Designing a nanobody against 4a-hydroxytetrahydrobiopterin dehydratase

Target, a bacterial 4a-hydroxytetrahydrobiopterin dehydratase: MNWEEKDNKLVKDFKFKDFSEAFAFLTRVAILAEKHNHHPEIYNVYNKISLSLTTHDSGSKVTDKDINLAKAIDGLS

Starting nanobody, numbered sequentially along the chain: QVQLVESGGGLVQAEGSLRLSCLVSGDVSNILFIGWYRQAPGKQREFVARIFSKGSLDYADSVRGRFTISKDNSKKTLYLQMGSLQPEDTAVYYCRLFSKSSYWGQGTQVTVSS

Co-folded model of the target and the binder:
């Protein structure tokens, strides 16, 4: 696991074999984000991805929306 | 296996106080938070309070200032000190530990009479 709470966000880093595997993971994350109507910050360089989750309309803090999406994303791995 | 067992619920008059306990048994790595949720009859389970593993505390607006969450790592116990209780606080209270997945206790009933 390795989601952690940092500065009112849930953050996790991921590493893949190459860019195509990382981007495939991101497309699955995008589908989950739309299903949950809750969207992460996404940073990607080559095979590395950082995801950050927070709820802006609650004063930019971690809520159950973030926790539920994080759980769903962990299900992809 | 991780198990969570809540205790301390009961019947209390409005403006009264209760302290809930949640005993955590077993080991789990990479805990993100431990906290309390509650569910009143006919309603969805709602967040009450949590402690993130780095120590930050979070409370639902409806309980801020009245409830205090704390933990005792030596006893592996999470607490919820509930003060100024009102009838709308009547619910089953659940302990939740989140890591890769959620672990839930069986719940303890809190009933606040007017």
């Amino acid at each position: 696991m390795n989601w952690e709470e940092k500065d009112n966000k849930l953050v996790k880093d991921f590493k893949f074999k190459d860019f195509s595997e990382a981007f495939a993971f991101l497309t699955r994350v995008a589908i989950l984000a739309e299903k949950h109507n809750h969207h992460p910050e996404i940073y990607n360089v080559y095979n590395k991805i950082s995801l950050s989750l927070t709820t802006h309309d609650s004063g930019s803090k971690v809520t159950d929306k973030d926790i539920n999406l994080a759980k769903a994303i962990d299900g992809l791995s | 296996q991780v198990q969570l067992v809540e205790s301390g619920g009961g019947l209390v008059q409005a403006e009264g106080s209760l302290r809930l306990s949640c005993l955590v048994s077993g080991d789990v790595s990479n805990i993100l938070f431990i906290g309390w949720y509650r569910q009143a009859p006919g309603k969805q389970r709602e967040f009450v309070a949590r402690i993130f593993s780095k120590g930050s505390l979070d409370y639902a607006d409806s309980v801020r200032g009245r409830f205090t969450i704390s933990k005792d790592n030596s006893k592996k116990t999470l607490y919820l000190q509930m003060g100024s209780l009102q009838p709308e606080d009547t619910a089953v209270y659940y302990c939740r530990l989140f890591s890769k997945s959620s672990y839930w206790g069986q719940g303890t009933q809190v009933t606040v009479s007017s």

All structures and changes in binding described here were predicted by computation, and none was measured.

1. The mutation N30Y replaced Asn30 in the nanobody's CDR1, which only grazed the target's Asn2. The predicted effect on affinity was beneficial. Tyr30 packed against Asn2 and hydrogen-bonded to the backbone of target Trp3, so the longer side chain probably bridged a gap to the target's N-terminal loop. This variant became the working design.

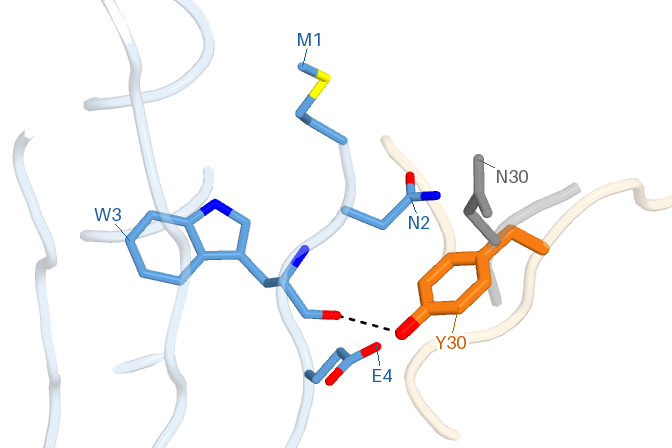
Close-up of N30Y, with the old side chain in gray, the new one in orange and target residues Met1 to Glu4 in blue. These views use one predicted model apiece and draw its polar contacts as dashes; some don't hold up in repeat predictions, and the text doesn't count them.

2. The next variant combined Y30N, S56E and F98L. Tyr30 had held the N-terminal loop, Ser56 in CDR2 had hydrogen-bonded to target Glu5, and Phe98 in CDR3 had rested on the target's helical residues Ile67 and Lys71. With these mutations, binding was expected to weaken greatly. No reliable pose emerged, and the variant was dropped. Repulsion between Glu56 and Glu5 was one plausible cause, although the mutations could not be separated.

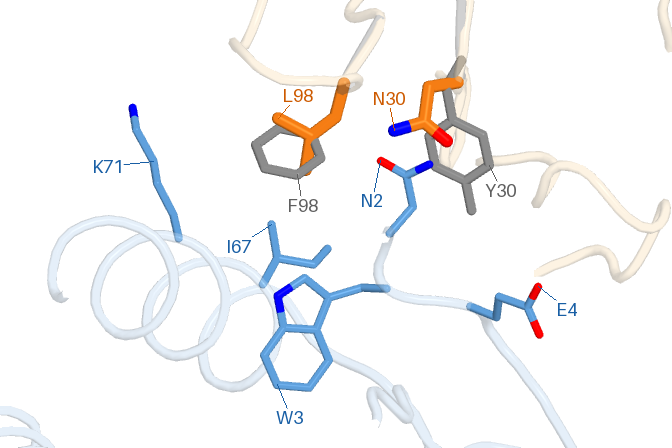
F98L and Y30N overlaid on the earlier pose, near target Asn2, Trp3, Ile67 and Lys71.

3. S56L altered only the serine that hydrogen-bonded to Glu5, on a target strand. For predicted binding, it was highly detrimental. The nanobody could not be placed with confidence, and Ser56 stayed. Leucine cannot hydrogen-bond through its side chain, and it probably put nonpolar bulk against a carboxylate that needed a polar partner.

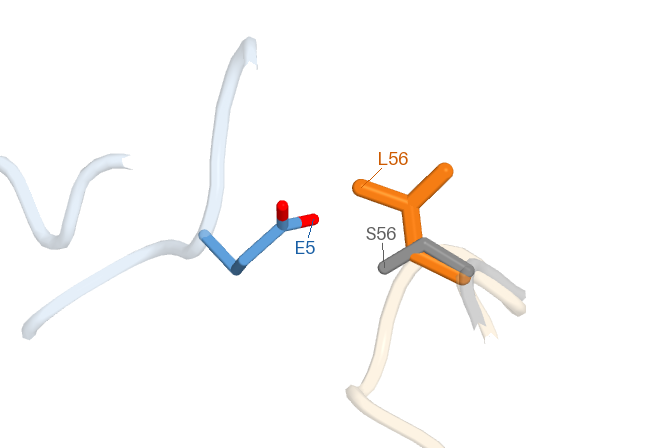
S56L overlaid on the earlier pose, beside target Glu5.

4. Y30F, L32I and S56G changed Tyr30 at the N-terminal loop, Leu32 in CDR1, which packed against target Glu4 and Leu10, and Ser56 opposite Glu5. The computed effect on affinity was severely detrimental. There was no dependable pose, and none of the three was kept. Removing two hydroxyl groups while reshaping a packed side chain may have loosened several attachments at once.

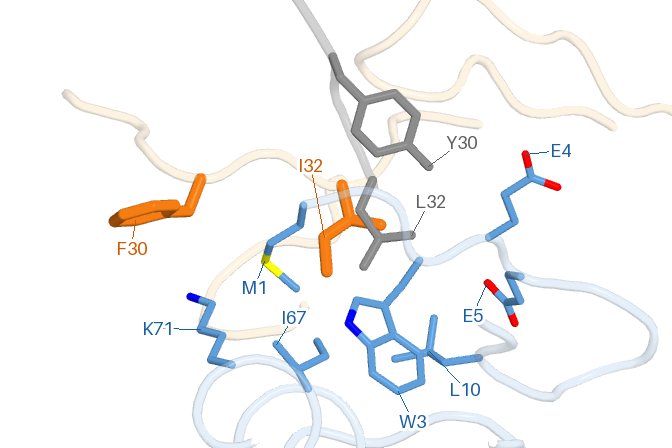
Close-up of L32I and Y30F among target residues including Trp3, Glu4 and Leu10.

5. F98E introduced an acid where the phenylalanine had lain against target Ile67 and Lys71. With this mutation, the modelled interaction strengthened. Glu98 still packed on Ile67 and formed a salt bridge with Lys71, the likely source of the gain. Elsewhere, the nanobody's Ser102 gained a hydrogen bond to Lys71, its Arg50 switched from target Asp64 to the backbone of Val62, and its Tyr37 let go of Asp64. Glu98 joined Tyr30 in the working design.

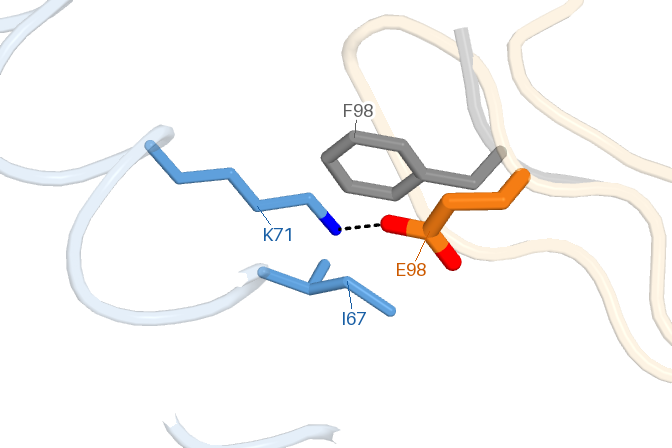
Close-up of F98E with target Ile67 and Lys71.

6. S99A removed the hydroxyl of a CDR3 serine that made only glancing contact with target Lys71. For binding, it was predicted to be detrimental. Ala99 remained just as peripheral, so the local contacts did not explain the loss. Farther away, Tyr30 lost its bond to Trp3, while the backbone of the nanobody's Tyr59 gained one to target Lys61. The mutation was discarded.

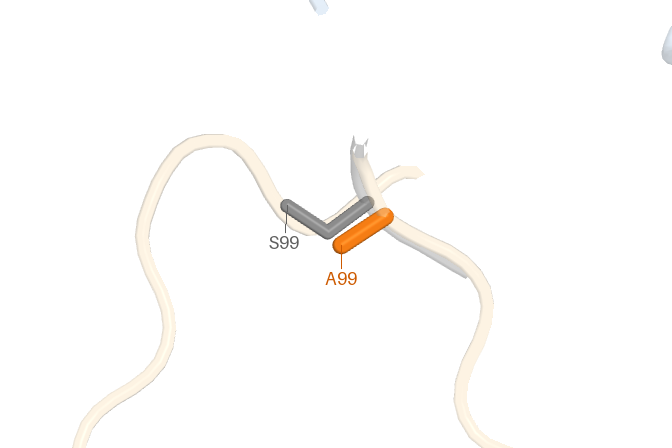
Close-up of S99A, with no target residue near enough to be drawn.

7. L32F enlarged the CDR1 leucine that sat against target Glu4 and Leu10. The expected effect on affinity was strongly detrimental. Phe32 touched Trp3, Leu10, Ala70 and Lys71 of the target, but the nanobody shifted, breaking the Tyr30 bond to Trp3 and trading the Ser56 bond to Glu5 for one to its backbone. The ring was probably too large for the original fit, and Leu32 was retained.

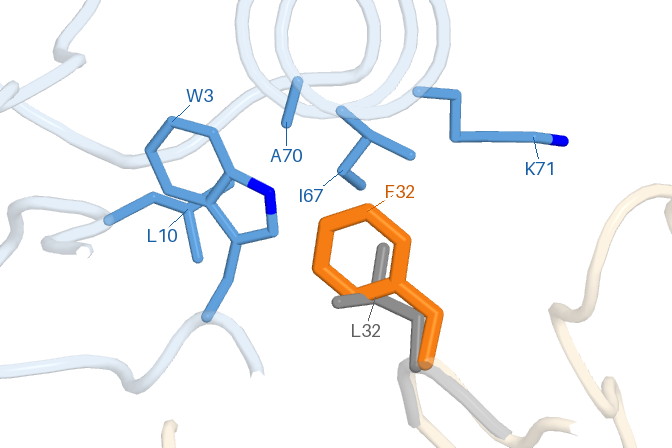
L32F with the designs superimposed, among target Trp3, Leu10, Ile67, Ala70 and Lys71.

8. L32I, F52N and E98V were made together. Leu32 had packed on Glu4 and Leu10, Phe52 in CDR2 on target Glu5 and Val62, and Glu98 on Ile67 while pairing with Lys71. Predicted binding weakened sharply. No convincing complex formed, perhaps because an aromatic contact and a salt bridge were removed together. The working design was unchanged.

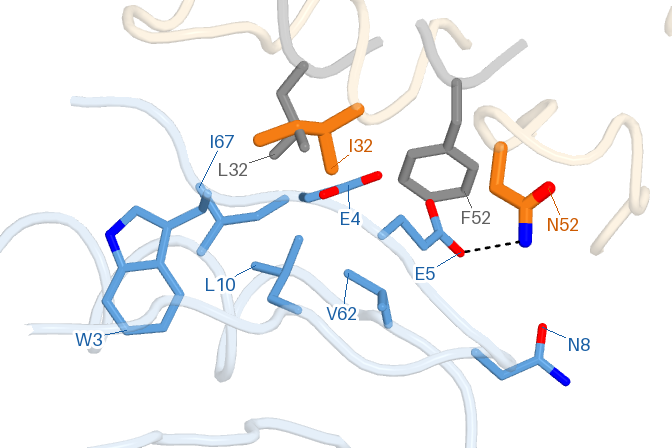
Close-up of L32I and F52N with target residues including Glu4, Glu5, Leu10 and Val62.

9. S56N placed an amide where the serine had hydrogen-bonded to Glu5. For predicted binding, the mutation was essentially neutral. Asn56 preserved the bond and also packed against Glu5, and the Tyr59 backbone bond to Lys61 reappeared. The position apparently accepted a small, uncharged hydrogen-bond donor of either kind. With no clear gain, Ser56 was kept.

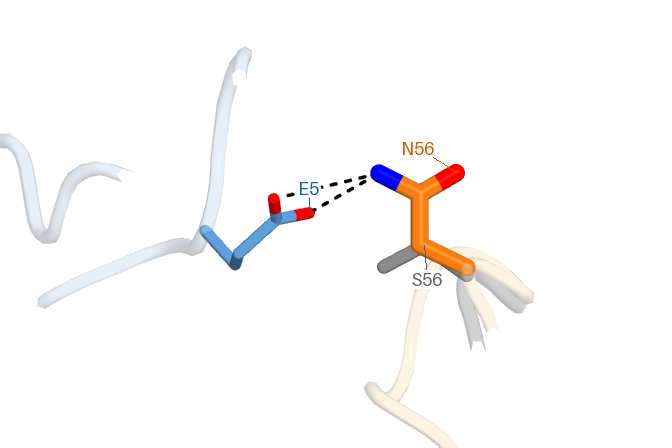
Close-up of S56N beside target Glu5.

10. The following variant carried V28I, Y30S and S101T. Val28 in CDR1 had no lasting target contact, Tyr30 held Asn2 and Trp3, and Ser101 in CDR3 skimmed Lys71. The modelled effect on affinity was detrimental. Ile28 and Thr101 stayed as marginal as their predecessors, Ser30 made only a backbone-to-backbone hydrogen bond with target Met1, and Leu32 came off Glu4. Loss of the tyrosine was the likeliest cause, though it was not isolated. The variant was set aside.

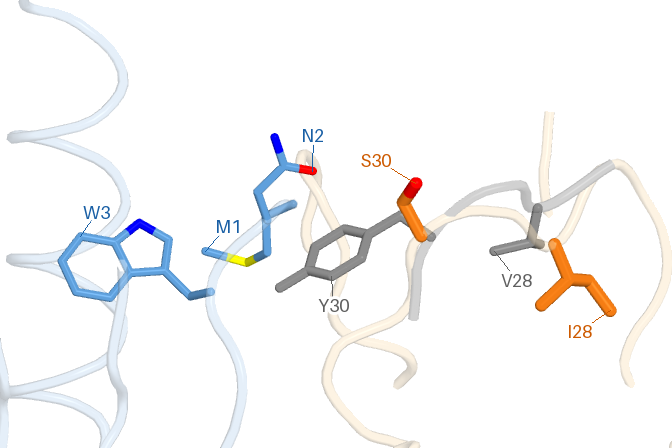
Close-up of Y30S and V28I near target Met1, Asn2 and Trp3.

11. L32P, F33I and D58E replaced Leu32, against Glu4 and Leu10, its neighbor Phe33, against target Ile67, and Asp58 in CDR2, which by then only brushed target Lys61. With these mutations, binding was expected to weaken drastically. No trustworthy pose was found, and all three were rejected. Proline may have distorted CDR1 just as the loop lost its phenylalanine ring.

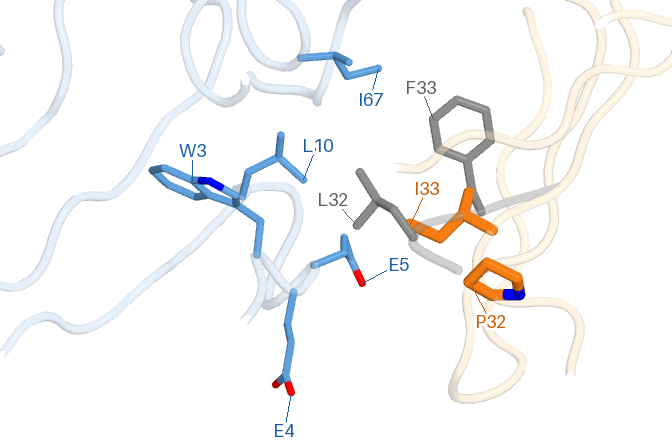
L32P and F33I overlaid on the earlier pose, near target Glu4, Leu10 and Ile67.

12. K54S, D58N and S99G came next. Lys54 in CDR2 had packed against target Glu4 and formed a salt bridge with it, while Asp58 and Ser99 lay at the fringes of Lys61 and Lys71. For predicted binding, the combination was beneficial. Ser54 hydrogen-bonded to Glu5, Asn58 grazed Val62, and Gly99 made no steady contact. Tyr37 and Arg50 returned to Asp64, while the nanobody's Arg96 lost a salt bridge to it. These new and restored contacts may have outweighed the lost ones, but no single mutation could be credited. All three entered the working design.

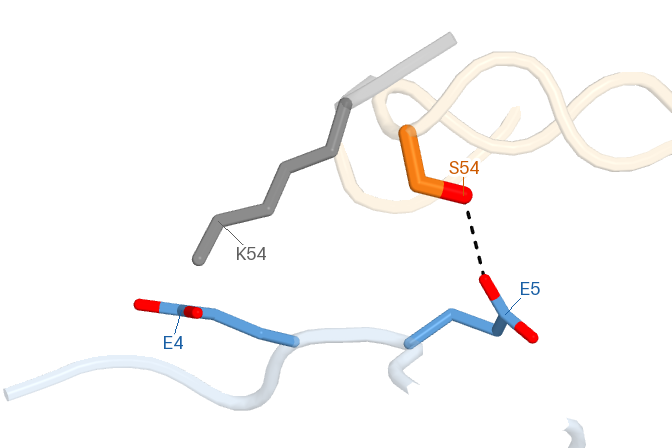
Close-up of K54S with target Glu4 and Glu5.

13. E98S shortened and neutralized the glutamate that packed and paired with Lys71. The predicted effect on affinity was markedly detrimental. Ser98 hydrogen-bonded to Lys71, but the pose moved, with Tyr30 leaving the N-terminal loop for target Asp74 and Leu32 leaving Glu4. Serine offered neither the charge of glutamate nor the packing surface of the original phenylalanine, which probably left it a poor anchor. Glu98 remained.

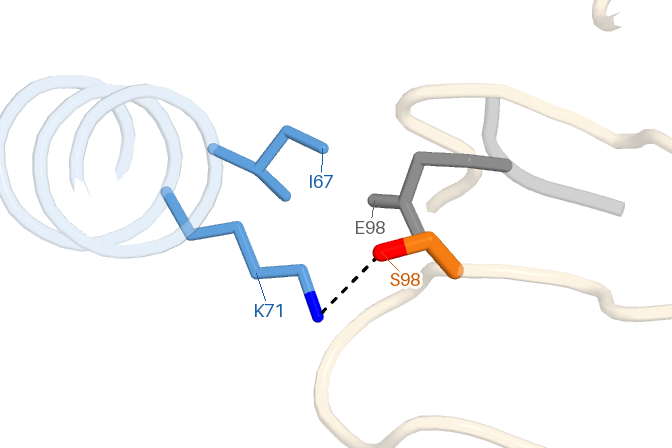
Close-up of E98S with target Ile67 and Lys71.

14. F52N, now on its own, removed the ring that lay against Glu5 and Val62. With this mutation, the computed interaction weakened greatly. Asn52 hydrogen-bonded to Glu5, but the nanobody slid, again taking Tyr30 to Asp74 and Leu32 away from Glu4. A hydrogen bond apparently could not replace the broad packing of Phe52, which was kept.

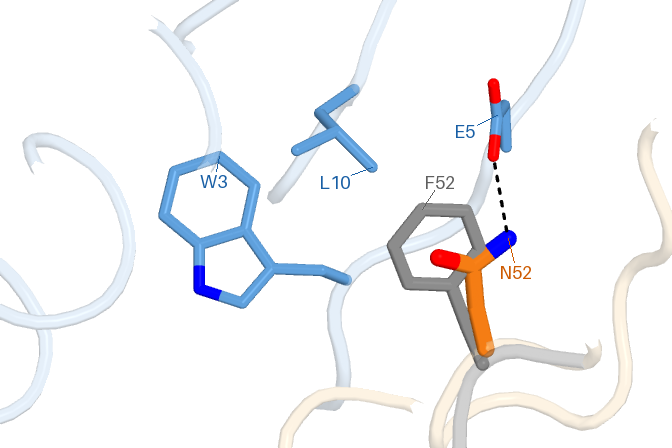
F52N with the designs superimposed, near target Trp3, Glu5 and Leu10.

15. Y30S, S56E and E98L altered the nanobody's partners for the N-terminal loop, Glu5 and Lys71, respectively. For binding, the set was predicted to be highly detrimental. It gave no reliable pose and was abandoned. The lost ring, an acid facing Glu5 and the broken salt bridge could each have contributed.

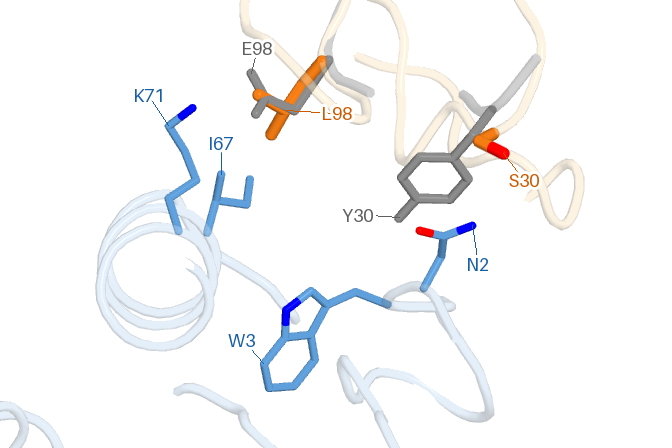
E98L and Y30S overlaid on the earlier pose, near target Asn2, Trp3, Ile67 and Lys71.

16. S54T added a methyl group to the CDR2 serine bonded to Glu5. The expected effect on affinity was strongly detrimental. In a displaced pose, Thr54 packed on Asn2, Trp3 and Glu4 and hydrogen-bonded to the Trp3 backbone, while Tyr30 lost its hold there. Since the longer lysine had been tolerated, branching close to the backbone was a likelier problem than size. Ser54 stayed.

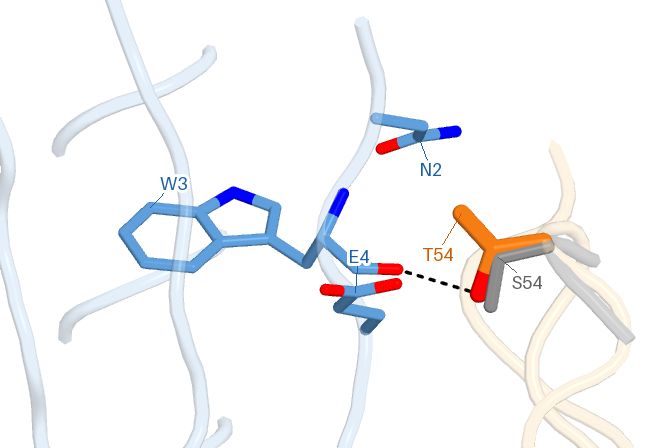
S54T with the designs superimposed, beside target Asn2, Trp3 and Glu4.

17. Y30F removed only the hydroxyl from the tyrosine that contacted Asn2 and Trp3. With this mutation, predicted binding weakened. Phe30 still packed against Asn2 but made no hydrogen bond to the Trp3 backbone. This suggested that the hydroxyl contributed something the ring alone could not, and Tyr30 was retained.

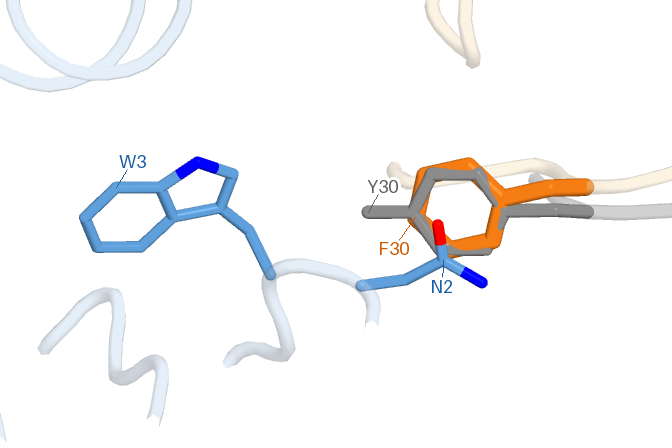
Close-up of Y30F with target Asn2 and Trp3.

18. S54G, N58P and S102D replaced Ser54, bonded to Glu5, Asn58, just touching Val62, and Ser102 in CDR3, bonded to Lys71. For modelled binding, they were severely detrimental. The pose shifted and Tyr30 again moved to Asp74. Gly54 made a backbone-to-backbone bond with Trp3, Pro58 packed on Glu5, and Asp102 found no steady partner despite its charge. Losing both serine hydrogen bonds, or constraining CDR2 with proline, may have been responsible. The variant was not adopted.

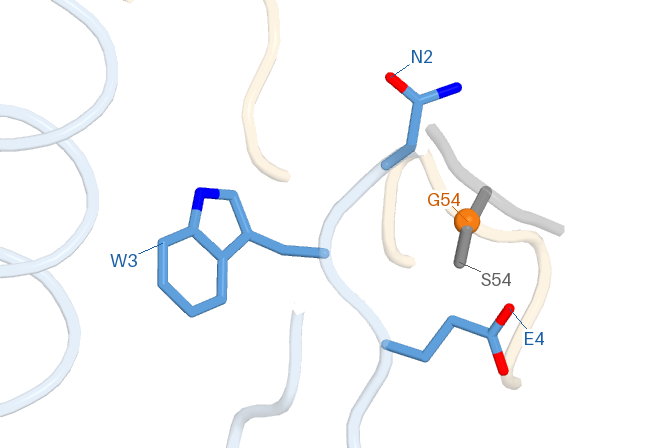
S54G with the designs superimposed, near target Asn2, Trp3 and Glu4.

The best design was variant 12, which carried N30Y, K54S, D58N, F98E and S99G. It had a confidently modelled interface and was predicted to bind far better than the starting nanobody.

Final sequence: QVQLVESGGGLVQAEGSLRLSCLVSGDVSYILFIGWYRQAPGKQREFVARIFSSGSLNYADSVRGRFTISKDNSKKTLYLQMGSLQPEDTAVYYCRLEGKSSYWGQGTQVTVSS

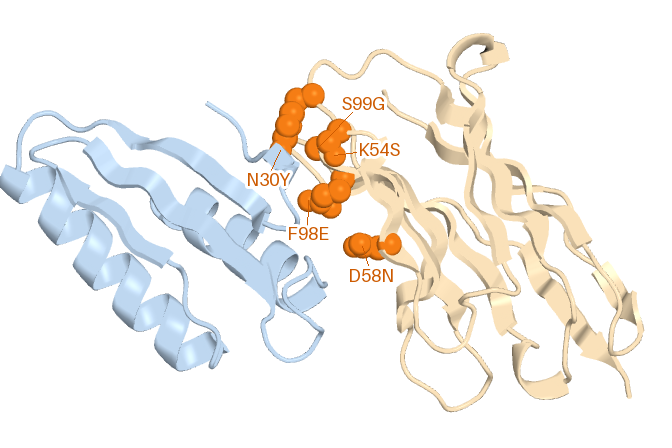
The final complex, with the target in pale blue, the nanobody in pale orange and the side chains that differ from the start as orange spheres.

At the target's N-terminal loop, the predictions favored tyrosine at nanobody position 30, able both to pack on Asn2 and to hydrogen-bond to the Trp3 backbone, with the nanobody's Lys100 also bonding to Asn2. Along the target's strands, they favored leucine at 32 against Glu4 and Leu10, phenylalanine at 52 against Glu5 and Val62, and small hydrogen-bond donors facing Glu5: serine at 54, and serine or asparagine at 56.

On the helical side, they favored glutamate at 98 to pair with Lys71, supported by Ser102. The nanobody's Phe33 covered Ile67, and its framework Tyr37 and CDR2 Arg50 held Asp64, although none of these three was mutated alone.

The predictions disfavored phenylalanine at 32, asparagine at 52, threonine at 54, leucine at 56 and serine at 98, and, less severely, phenylalanine at 30 and alanine at 99. Glutamate at 56 and proline at 32 or 58 were suspect, but were seen only in combinations. Above all, they favored preserving the pose, since new contacts did not compensate when Tyr30 and Leu32 were pulled from their places near the target's N-terminus.